# Mutating an antibody Fv against a DUF1543 domain-containing protein

The target is a DUF1543 domain-containing protein from an Actinomycetes bacterium: MSKLYAVLLGGSGGPGRLSEDHETVFVVADTEKSARQQARAKWSGHGKGHVDALECLDVIDGHRVMLEGGAAPSQGVFISYNDEPFDEGND

The starting Fv, numbered sequentially along each chain: VH: EVQLVESGGGVVQPGGSLRLSCVASGFTFSDYSMNWVRQAPGKGLEWVAFVSFDGILKYYAESVRGRFTISRDDSKNTVFLQMDSLRPEDTAIYYCAKEYESDDPFYDDDVLDHWGQGTLVTVSS VL: QSALTQPASVSGSPGQSITISCTGTTSPFRSEDPVSWYQQHPGKAPKAIIFDDDKLFSGISNRFSGSKFGNTASLTISGLQAEDEADYYCAAAASKFIQLFGGGTKVTVL

Predicted complex (target, then binder):
């Protein structure tokens, strides 16, 4: 049975960066193992990335999460941040 | 006790097709991602293709993308490599390899811990 | 072609230690980019010896050790023996699930 997972990914911030980059991605998978692997496929940072945390979104604020098939959105859902103020280099 | 047995290699003309099979035993096949790796005569190892344990993710070396298709049939403990539009540079021994699985659920290592003996593909006119 | 550069050959005498380098040329190794090592005797399939930079597979002699520093991974064979004469390949992910192998190093025991 497919479930919705939120997966926190971490990985290299690229050349010259000391801190990791992090992304939260969302995946639909039948198992936690599949969710971790599919999430790593969505890593947009440098290198291959790794899974820092995973949570099954089964019930949110007293509401059960139900999945229904649909058309893909025009772009995926990404949440990204840096551990330090490093955007100094790109004007 | 882990065994991977490749078959389906042979001699084929350029532009031809072959389908390789790799039958697995000695482990729970559906728990493991599988890979194909090739080695041209006198050359090094070249990774070719990957299929995830659940069959959802597939990746290919750029040199074969669009020509080769990896697949798996867990009911037969078998991974396949369909090779179309074959070229002389595809001549190689093709190995089937199993990915290592760690006890740590957050560990994700791509190391290939067991290999078959390979099947020879020769593409010549 | 490969982003992982190895010397073509390394030789040593029985009992010596030798080291095989594996240098990332386009993407420096990071802590999240584990390196593995494979041994291949002539006419045989490759055999995994090291994973995760420095961990030995069960049944592999502890004469083999791995390390990684900067953009270079290293495989060291101590107490070199005749049966260590083989080709050795490093491997790492190029991205996500895409693997790269080094060009291979032939080890000769003199």
């Amino acid at each position: 049975m497919s479930k919705l997972y939120a997966v926190l990914l971490g990985g290299s911030g690229g050349p010259g960066r000391l801190s990791e980059d992090h992304e939260t991605v969302f995946v639909v998978a039948d198992t936690e193992k599949s969710a971790r692997q599919q999430a790593r496929a969505k890593w947009s940072g440098h290198g291959k990335g790794h899974v820092d945390a995973l949570e099954c979104l089964d019930v949110i604020d007293g509401h059960r999460v139900m999945l229904e098939g649909g058309a893909a959105p025009s772009q995926g859902v990404f949440i990204s941040y840096n551990d330090e103020p490093f955007d100094e280099g790109n004007d | 006790e882990v065994q991977l047995v490749e078959s389906g290699g042979g001699v084929v003309q350029p532009g031809g097709s072959l389908r390789l099979s790799c039958v697995a035993s000695g482990f729970t096949f559906s728990d493991y991602s599988m890979n194909w790796v090739r080695q041209a005569p006198g050359k090094g190892l070249e990774w070719v293709a990957f299929v995830s344990f659940d069959g959802i993710l597939k990746y290919y070396a750029e040199s074969v993308r669009g020509r080769f298709t990896i697949s798996r049939d867990d009911s037969k403990n078998t991974v396949f490599l369909q090779m179309d539009s074959l070229r002389p540079e595809d001549t190689a021994i093709y190995y089937c390899a199993k990915e290592y699985e760690s006890d740590d659920p957050f560990y994700d290592d791509d190391v290939l811990d067991h290999w078959g003996q390979g099947t020879l593909v020769t593409v010549s006119s | 072609q490969s982003a992982l550069t190895q010397p073509a050959s390394v030789s040593g005498s029985p009992g010596q230690s030798i080291t095989i380098s594996c240098t990332g040329t386009t993407s420096p190794f990071r802590s999240e980019d584990p390196v593995s090592w494979y041994q291949q005797h002539p006419g045989k399939a490759p055999k995994a010896i090291i994973f995760d930079d420095d961990k030995l597979f069960s049944g592999i002699s502890n004469r083999f050790s791995g390390s990684k520093f900067g953009n270079t991974a290293s495989l060291t064979i101590s107490g070199l023996q005749a049966e260590d004469e083989a080709d050795y390949y490093c491997a790492a992910a190029a991205s996500k699930f895409i693997q790269l192998f080094g060009g291979g190093t032939k080890v000769t025991v003199l």

Every structure and binding outcome here comes from computation, not measurement.

## Heavy Phe106→Tyr

Heavy Phe106, in CDR-H3, rests against target Arg36, Val51 and Ala53. Tyrosine is expected to leave affinity about intact, and the parent sequence stays. The new ring keeps only the Val51 packing, so its hydroxyl seems to add nothing useful.

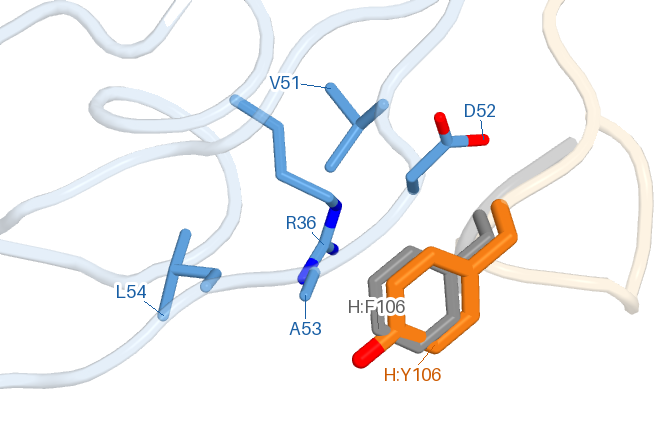
Heavy Phe106→Tyr near target Arg36, Val51 and Ala53, with the old side chain gray, the new one orange and target residues blue. Each close-up shows one of several predicted models, with close polar atoms joined by dashes; some don't hold up in repeat predictions, and the text doesn't count them.

## Light Ala93→Val

Light Ala93, in CDR-L3, touches target Lys48. Predicted affinity with valine stands above that of the parent sequence, so it carries forward. Val93 still meets Lys48, and light Lys96 gains a backbone hydrogen bond to target Arg40. The branched side chain may fit the lysine's hydrocarbon stem more snugly.

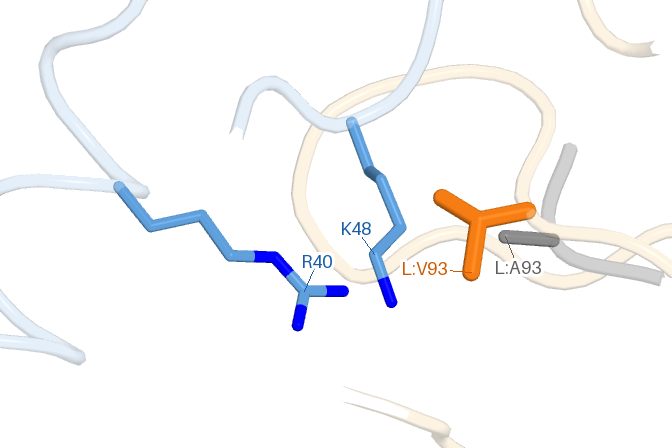
Light Ala93→Val with target Arg40 and Lys48.

## Heavy Asp31→Ser + heavy Glu101→Thr + light Ala94→Lys

Target Lys33 hydrogen-bonds to the backbone of heavy Asp31 and forms a salt bridge with heavy Glu101, while light Ala94 grazes target Gly47. This mutant is a predicted regression and is dropped. Ser31 keeps the backbone bond and Lys94 stays marginal, but Thr101 has no stable contact. The lost charge pair is the likeliest cause, though it isn't tested alone.

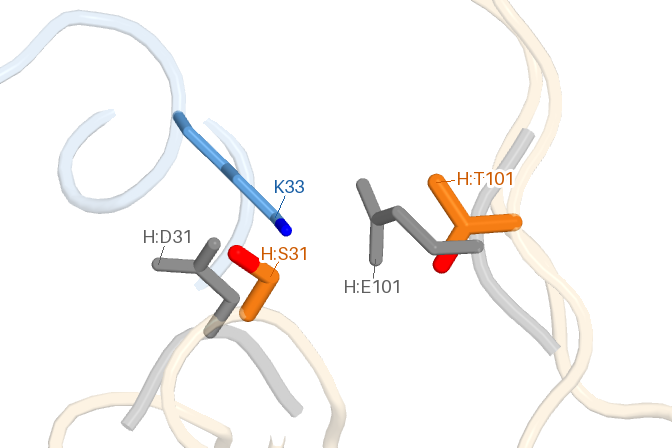
Heavy Asp31→Ser + heavy Glu101→Thr beside target Lys33.

## Heavy Phe53→Tyr + heavy Asp110→Thr + light Ser95→Asn

Heavy Phe53 covers target Lys33, Ser34 and Gln37, heavy Asp110 pairs with target Arg40 and Lys48, and light Ser95 brushes target Gly47. Modelled binding seems far weaker than for the parent sequence, which stays. No reliable pose emerges, so contacts cannot explain the result, although removing an acid between two basic residues is plausibly costly.

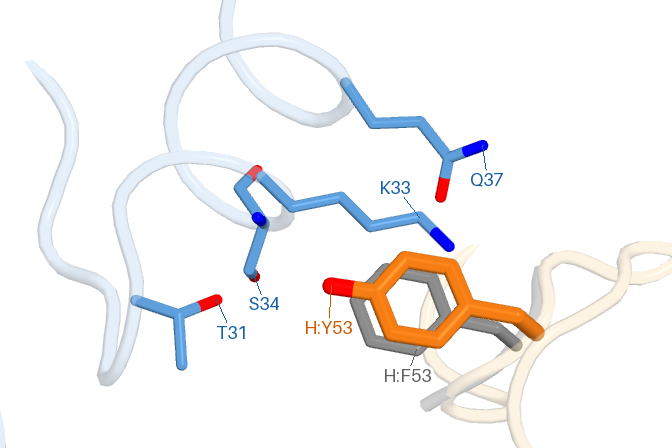
Heavy Phe53→Tyr with target Lys33, Ser34 and Gln37.

## Heavy Leu57→Arg + heavy Glu101→Tyr + light Asp33→Asn

Heavy Leu57 lies against target Gln37 and Ala41, heavy Glu101 pairs with target Lys33, and light Asp33 skims target Gly47 and Lys48. With these mutations, predicted binding worsens sharply, and none is kept. The complex cannot be placed with confidence. All three make the Fv more positive, which may suit this basic surface poorly.

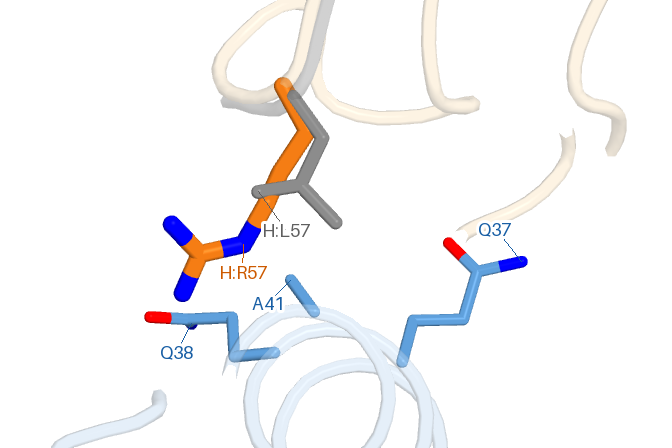
Heavy Leu57→Arg, laid onto the parent's pose, near target Gln37, Gln38 and Ala41.

## Heavy Pro105→Ile + heavy Asp108→Ser + light Val93→His

Heavy Pro105 touches target Arg36, and light Val93 touches target Lys48. Heavy Asp108 forms a salt bridge with target Arg40 and a backbone hydrogen bond to Lys48. On this prediction, the mutations would make binding weaker, so they are dropped.

Ile105 makes a backbone bond to Arg36, His93 still meets Lys48, and Ser108 hydrogen-bonds to Arg40 and Lys48. However, the salt bridge at 108 goes, as does the one from heavy Asp110 to Lys48. Neutral hydrogen bonds probably replace these charge pairs poorly.

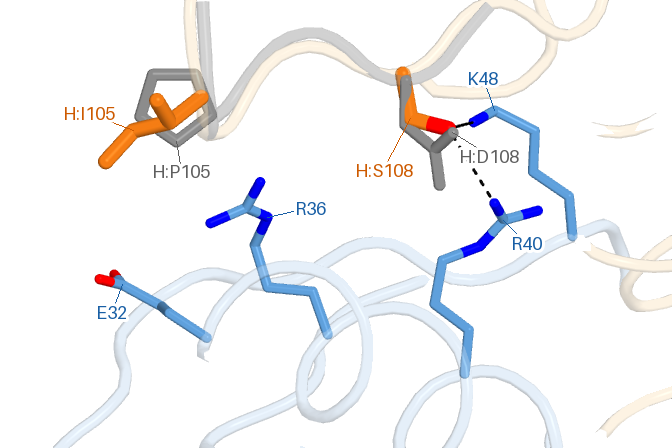
Heavy Pro105→Ile + heavy Asp108→Ser with target Arg36, Arg40 and Lys48.

## Heavy Tyr59→Phe + light Glu32→Arg + light Pro34→Glu

Heavy Tyr59, in CDR-H2, hardly reaches target Ala41. In CDR-L1, light Glu32 bonds to the target's Ser12 backbone and touches its His50, but sits near its like-charged Glu20. Light Pro34 rests on target Lys48. The combination is expected to raise affinity and becomes the parent sequence.

Phe59 settles against Ala41, Arg32 both touches and hydrogen-bonds to His50, and Glu34 forms a salt bridge with Lys48. Heavy Leu57 also reaches target Gln38, and light Arg30 the target's Leu18 backbone. Less repulsion, a new charge pair and closer packing could all contribute.

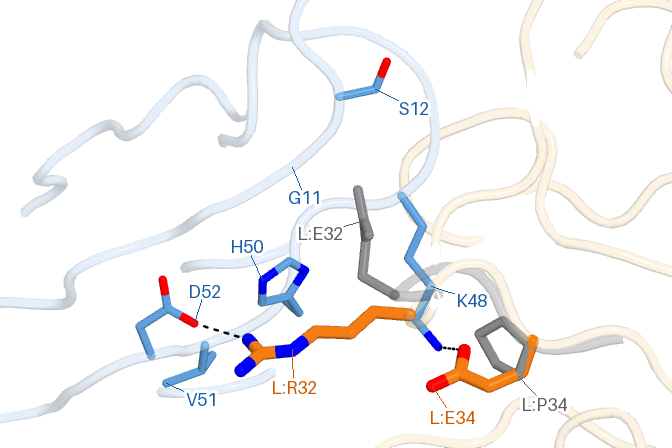
Light Glu32→Arg + light Pro34→Glu with target Ser12, Lys48 and His50.

## Light Arg32→Glu + light Glu34→Pro + light Val93→Ala

Light Arg32 engages target His50, while light Glu34 and Val93 meet target Lys48. With the starting residues restored, predicted affinity stands far below that of the parent sequence, which stays. Glu32 again sits near target Glu20, and Pro34 and Ala93 offer Lys48 only packing. Heavy Phe59 loses target Ala41 too, suggesting that its contact depends on how the light chain sits.

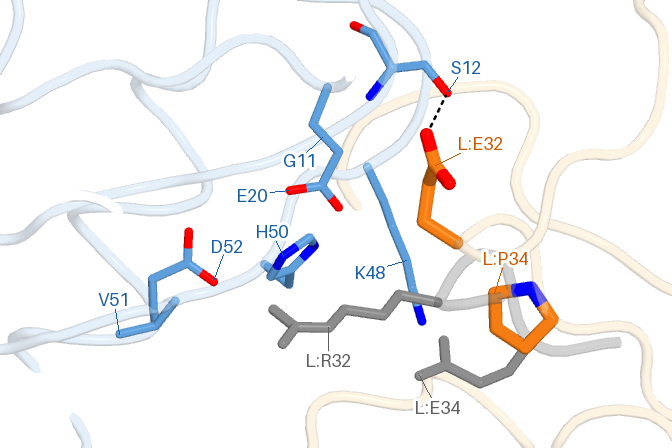
Light Arg32→Glu + light Glu34→Pro with target Glu20, Lys48 and His50.

## Heavy Asp54→Asn + heavy Asp110→Ser

Heavy Asp54 hydrogen-bonds to target Ser34, and heavy Asp110 bridges target Arg40 and Lys48. The computed result is a large regression, and the mutant is discarded. Asn54 keeps its bond, whereas Ser110 loses stable contact. That points toward position 110 without isolating it. A new salt bridge from heavy Asp108 to Lys48 apparently cannot compensate.

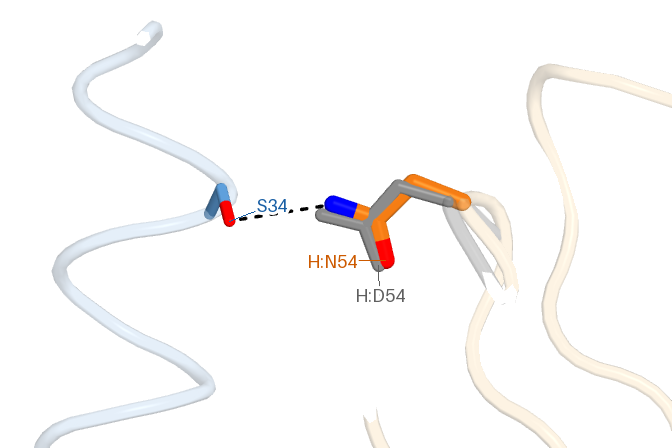
Heavy Asp54→Asn beside target Ser34.

## Heavy Leu112→Phe

Heavy Leu112, in CDR-H3, has no lasting target contact. Predicted binding with phenylalanine seems about level with the parent sequence, so leucine stays. Phe112 doesn't engage the target either, which probably explains the tolerance, though heavy Phe106 picks up packing against target Arg36.

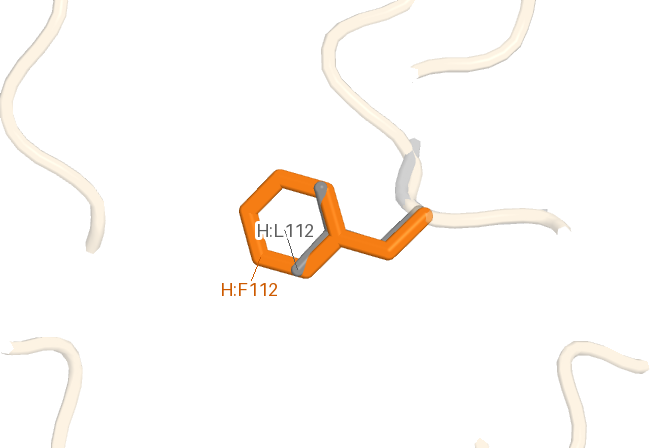
Heavy Leu112→Phe, with no target residue close enough to draw.

## Heavy Asp110→His + light Arg30→Glu

Heavy Asp110 pairs with target Arg40 and Lys48, and light Arg30 bonds to the target backbone at Arg17 and Leu18. Here modelled binding worsens, and neither mutation is kept. His110 manages only a hydrogen bond to Arg40, and Glu30 just leans on target Ser12. Heavy Asp108 switches its salt bridge from Arg40 to Lys48. Lost charge pairs and lost backbone bonds may both matter.

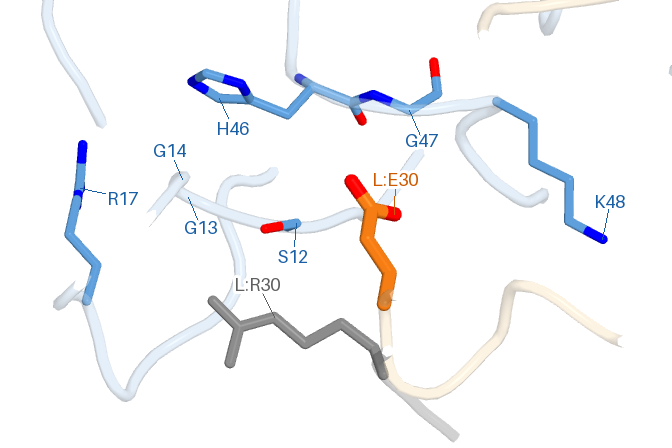
Light Arg30→Glu near target Ser12, Gly14 and Arg17.

## Light Lys96→Ile

Light Lys96, in CDR-L3, touches target Ala41, hydrogen-bonds to the target backbone at Ala41 and Trp43, and uses its own backbone to bond to target Arg40. On this prediction, isoleucine would make binding much weaker, so lysine stays. Only the Ala41 packing survives. Isoleucine has no side-chain donor for backbone carbonyls, which is the likely problem.

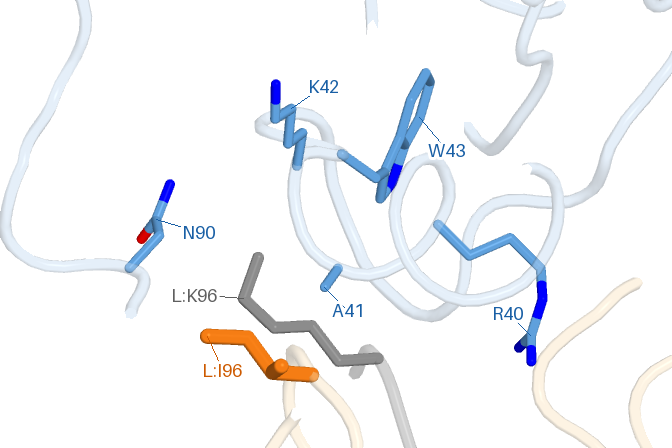
Light Lys96→Ile with target Arg40, Ala41 and Trp43.

## Heavy Phe59→Leu

Heavy Phe59 sits against target Ala41. Leucine is expected to lower affinity greatly and is not kept. It makes no stable contact, and heavy Leu57 loses target Gln38. Hydrophobicity alone seems insufficient: the ring probably supplies the reach and shape needed to meet a small alanine.

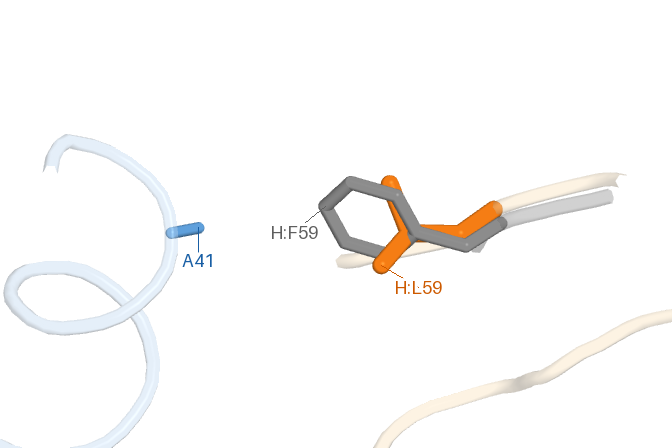
Heavy Phe59→Leu beside target Ala41.

## Heavy Ser33→Asn + light Pro28→Asp

Heavy Ser33, in CDR-H1, only grazes target Gln37, and light Pro28, in CDR-L1, has no stable contact. Predicted affinity after both mutations stands above that of the parent sequence, and both carry forward.

Asn33 hydrogen-bonds to Gln37, probably helped by its longer reach. Asp28 has no stable partner, but neighbouring light Ser27 now meets target Pro15, and heavy Asp108 gains a salt bridge with target Lys48. Removing proline may let the light-chain loop adjust, so either mutation could be responsible.

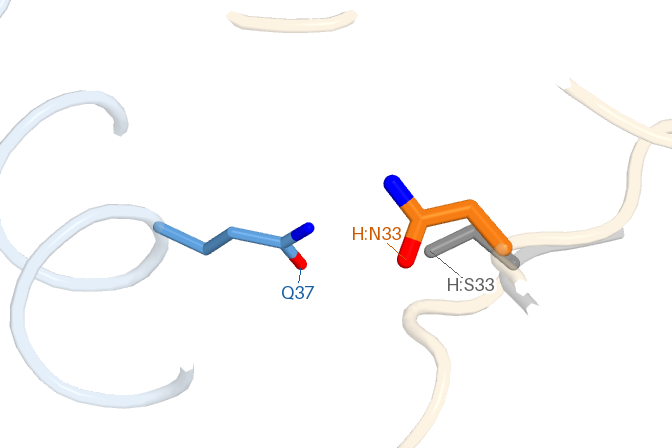
Heavy Ser33→Asn beside target Gln37.

## Light Arg30→Glu + light Ser95→Asp

Light Arg30 now bonds to the target backbone at Gly14 and Arg17, and light Ser95 brushes target Gly47. This pair is a predicted regression and is dropped. Glu30 loses contact and Asp95 stays peripheral. Light Arg32 gains a salt bridge with target Glu20, but heavy Phe59 and light Ser27 lose their packing. A plausible cause is that glutamate cannot donate hydrogen bonds as arginine does.

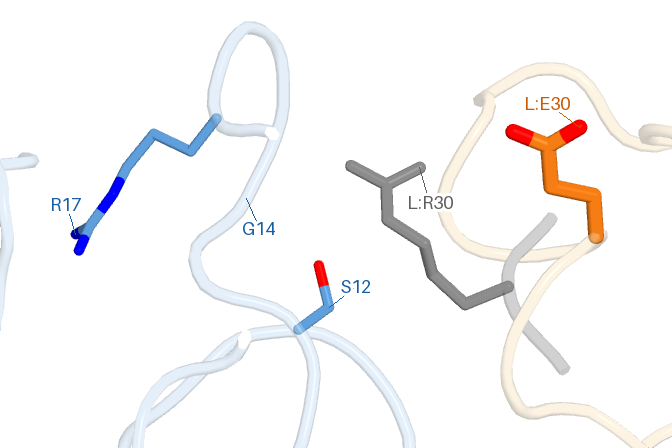
Light Arg30→Glu with target Ser12, Gly14 and Arg17.

## Heavy Asp54→Ile

Heavy Asp54, in CDR-H2, hydrogen-bonds to target Ser34. Computed binding with isoleucine seems far weaker than for the parent sequence, so aspartate stays. Ile54 gives up the bond and leans on target Gln38, which heavy Ile56 no longer touches. The branched hydrophobe probably both removes a polar anchor and displaces its neighbour.

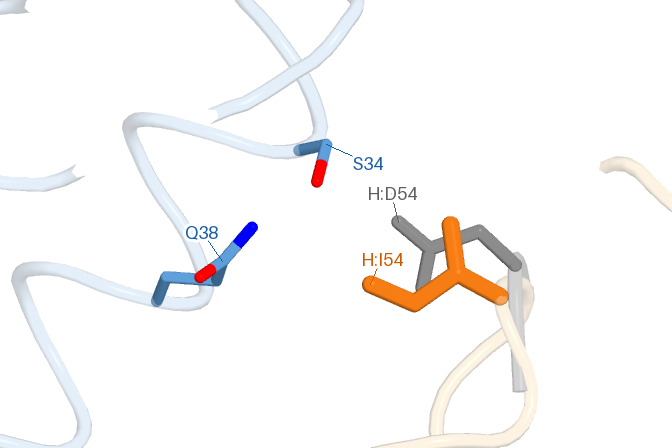
Heavy Asp54→Ile with target Ser34 and Gln38.

## What the predictions favor

The best design carries heavy Ser33→Asn + heavy Tyr59→Phe + light Pro28→Asp + light Glu32→Arg + light Pro34→Glu + light Ala93→Val. Its interface is confidently modelled, and its predicted binding is far better than that of the starting Fv.

Final sequence: VH: EVQLVESGGGVVQPGGSLRLSCVASGFTFSDYNMNWVRQAPGKGLEWVAFVSFDGILKFYAESVRGRFTISRDDSKNTVFLQMDSLRPEDTAIYYCAKEYESDDPFYDDDVLDHWGQGTLVTVSS VL: QSALTQPASVSGSPGQSITISCTGTTSDFRSRDEVSWYQQHPGKAPKAIIFDDDKLFSGISNRFSGSKFGNTASLTISGLQAEDEADYYCAAVASKFIQLFGGGTKVTVL

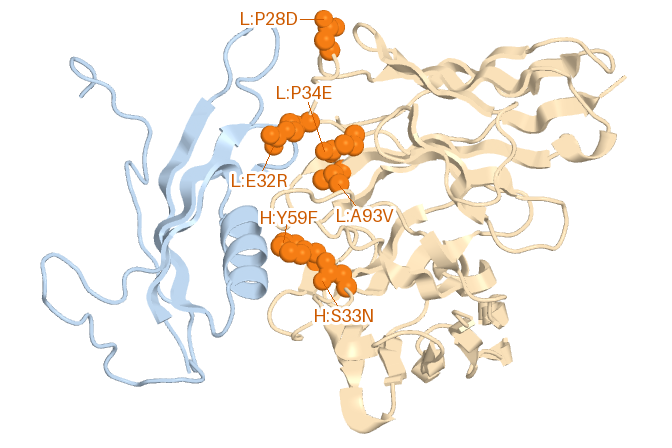
The final complex, with the target pale blue, the binder pale orange and side chains that differ from the start as orange spheres.

The predictions favor acids facing the target's basic residues: heavy Glu101 at Lys33, heavy Asp108 and Asp110 at Arg40 and Lys48, and light Glu34 at Lys48. Elsewhere they favor long hydrogen-bond donors, with light Lys96 and Arg30 reaching the target backbone and light Arg32 meeting target His50. Along the target helix, short polar heavy Asp54 and Asn33 suit Ser34 and Gln37, surrounded by packing from heavy Phe53, Ile56, Leu57 and Phe59 and light Phe97. Light Val93 is preferred to alanine against target Lys48.

Single mutations support heavy Asp54 and Phe59 and light Val93 and Lys96, while the other preferences rest on combinations or modelled contacts. Heavy 106 tolerates tyrosine and heavy 112 phenylalanine. The predictions argue against neutralizing the contacting CDR-H3 acids, placing acids at light 30 or 32, trading the heavy 59 ring for leucine, or replacing the polar anchors at heavy 54 and light 96 with isoleucine.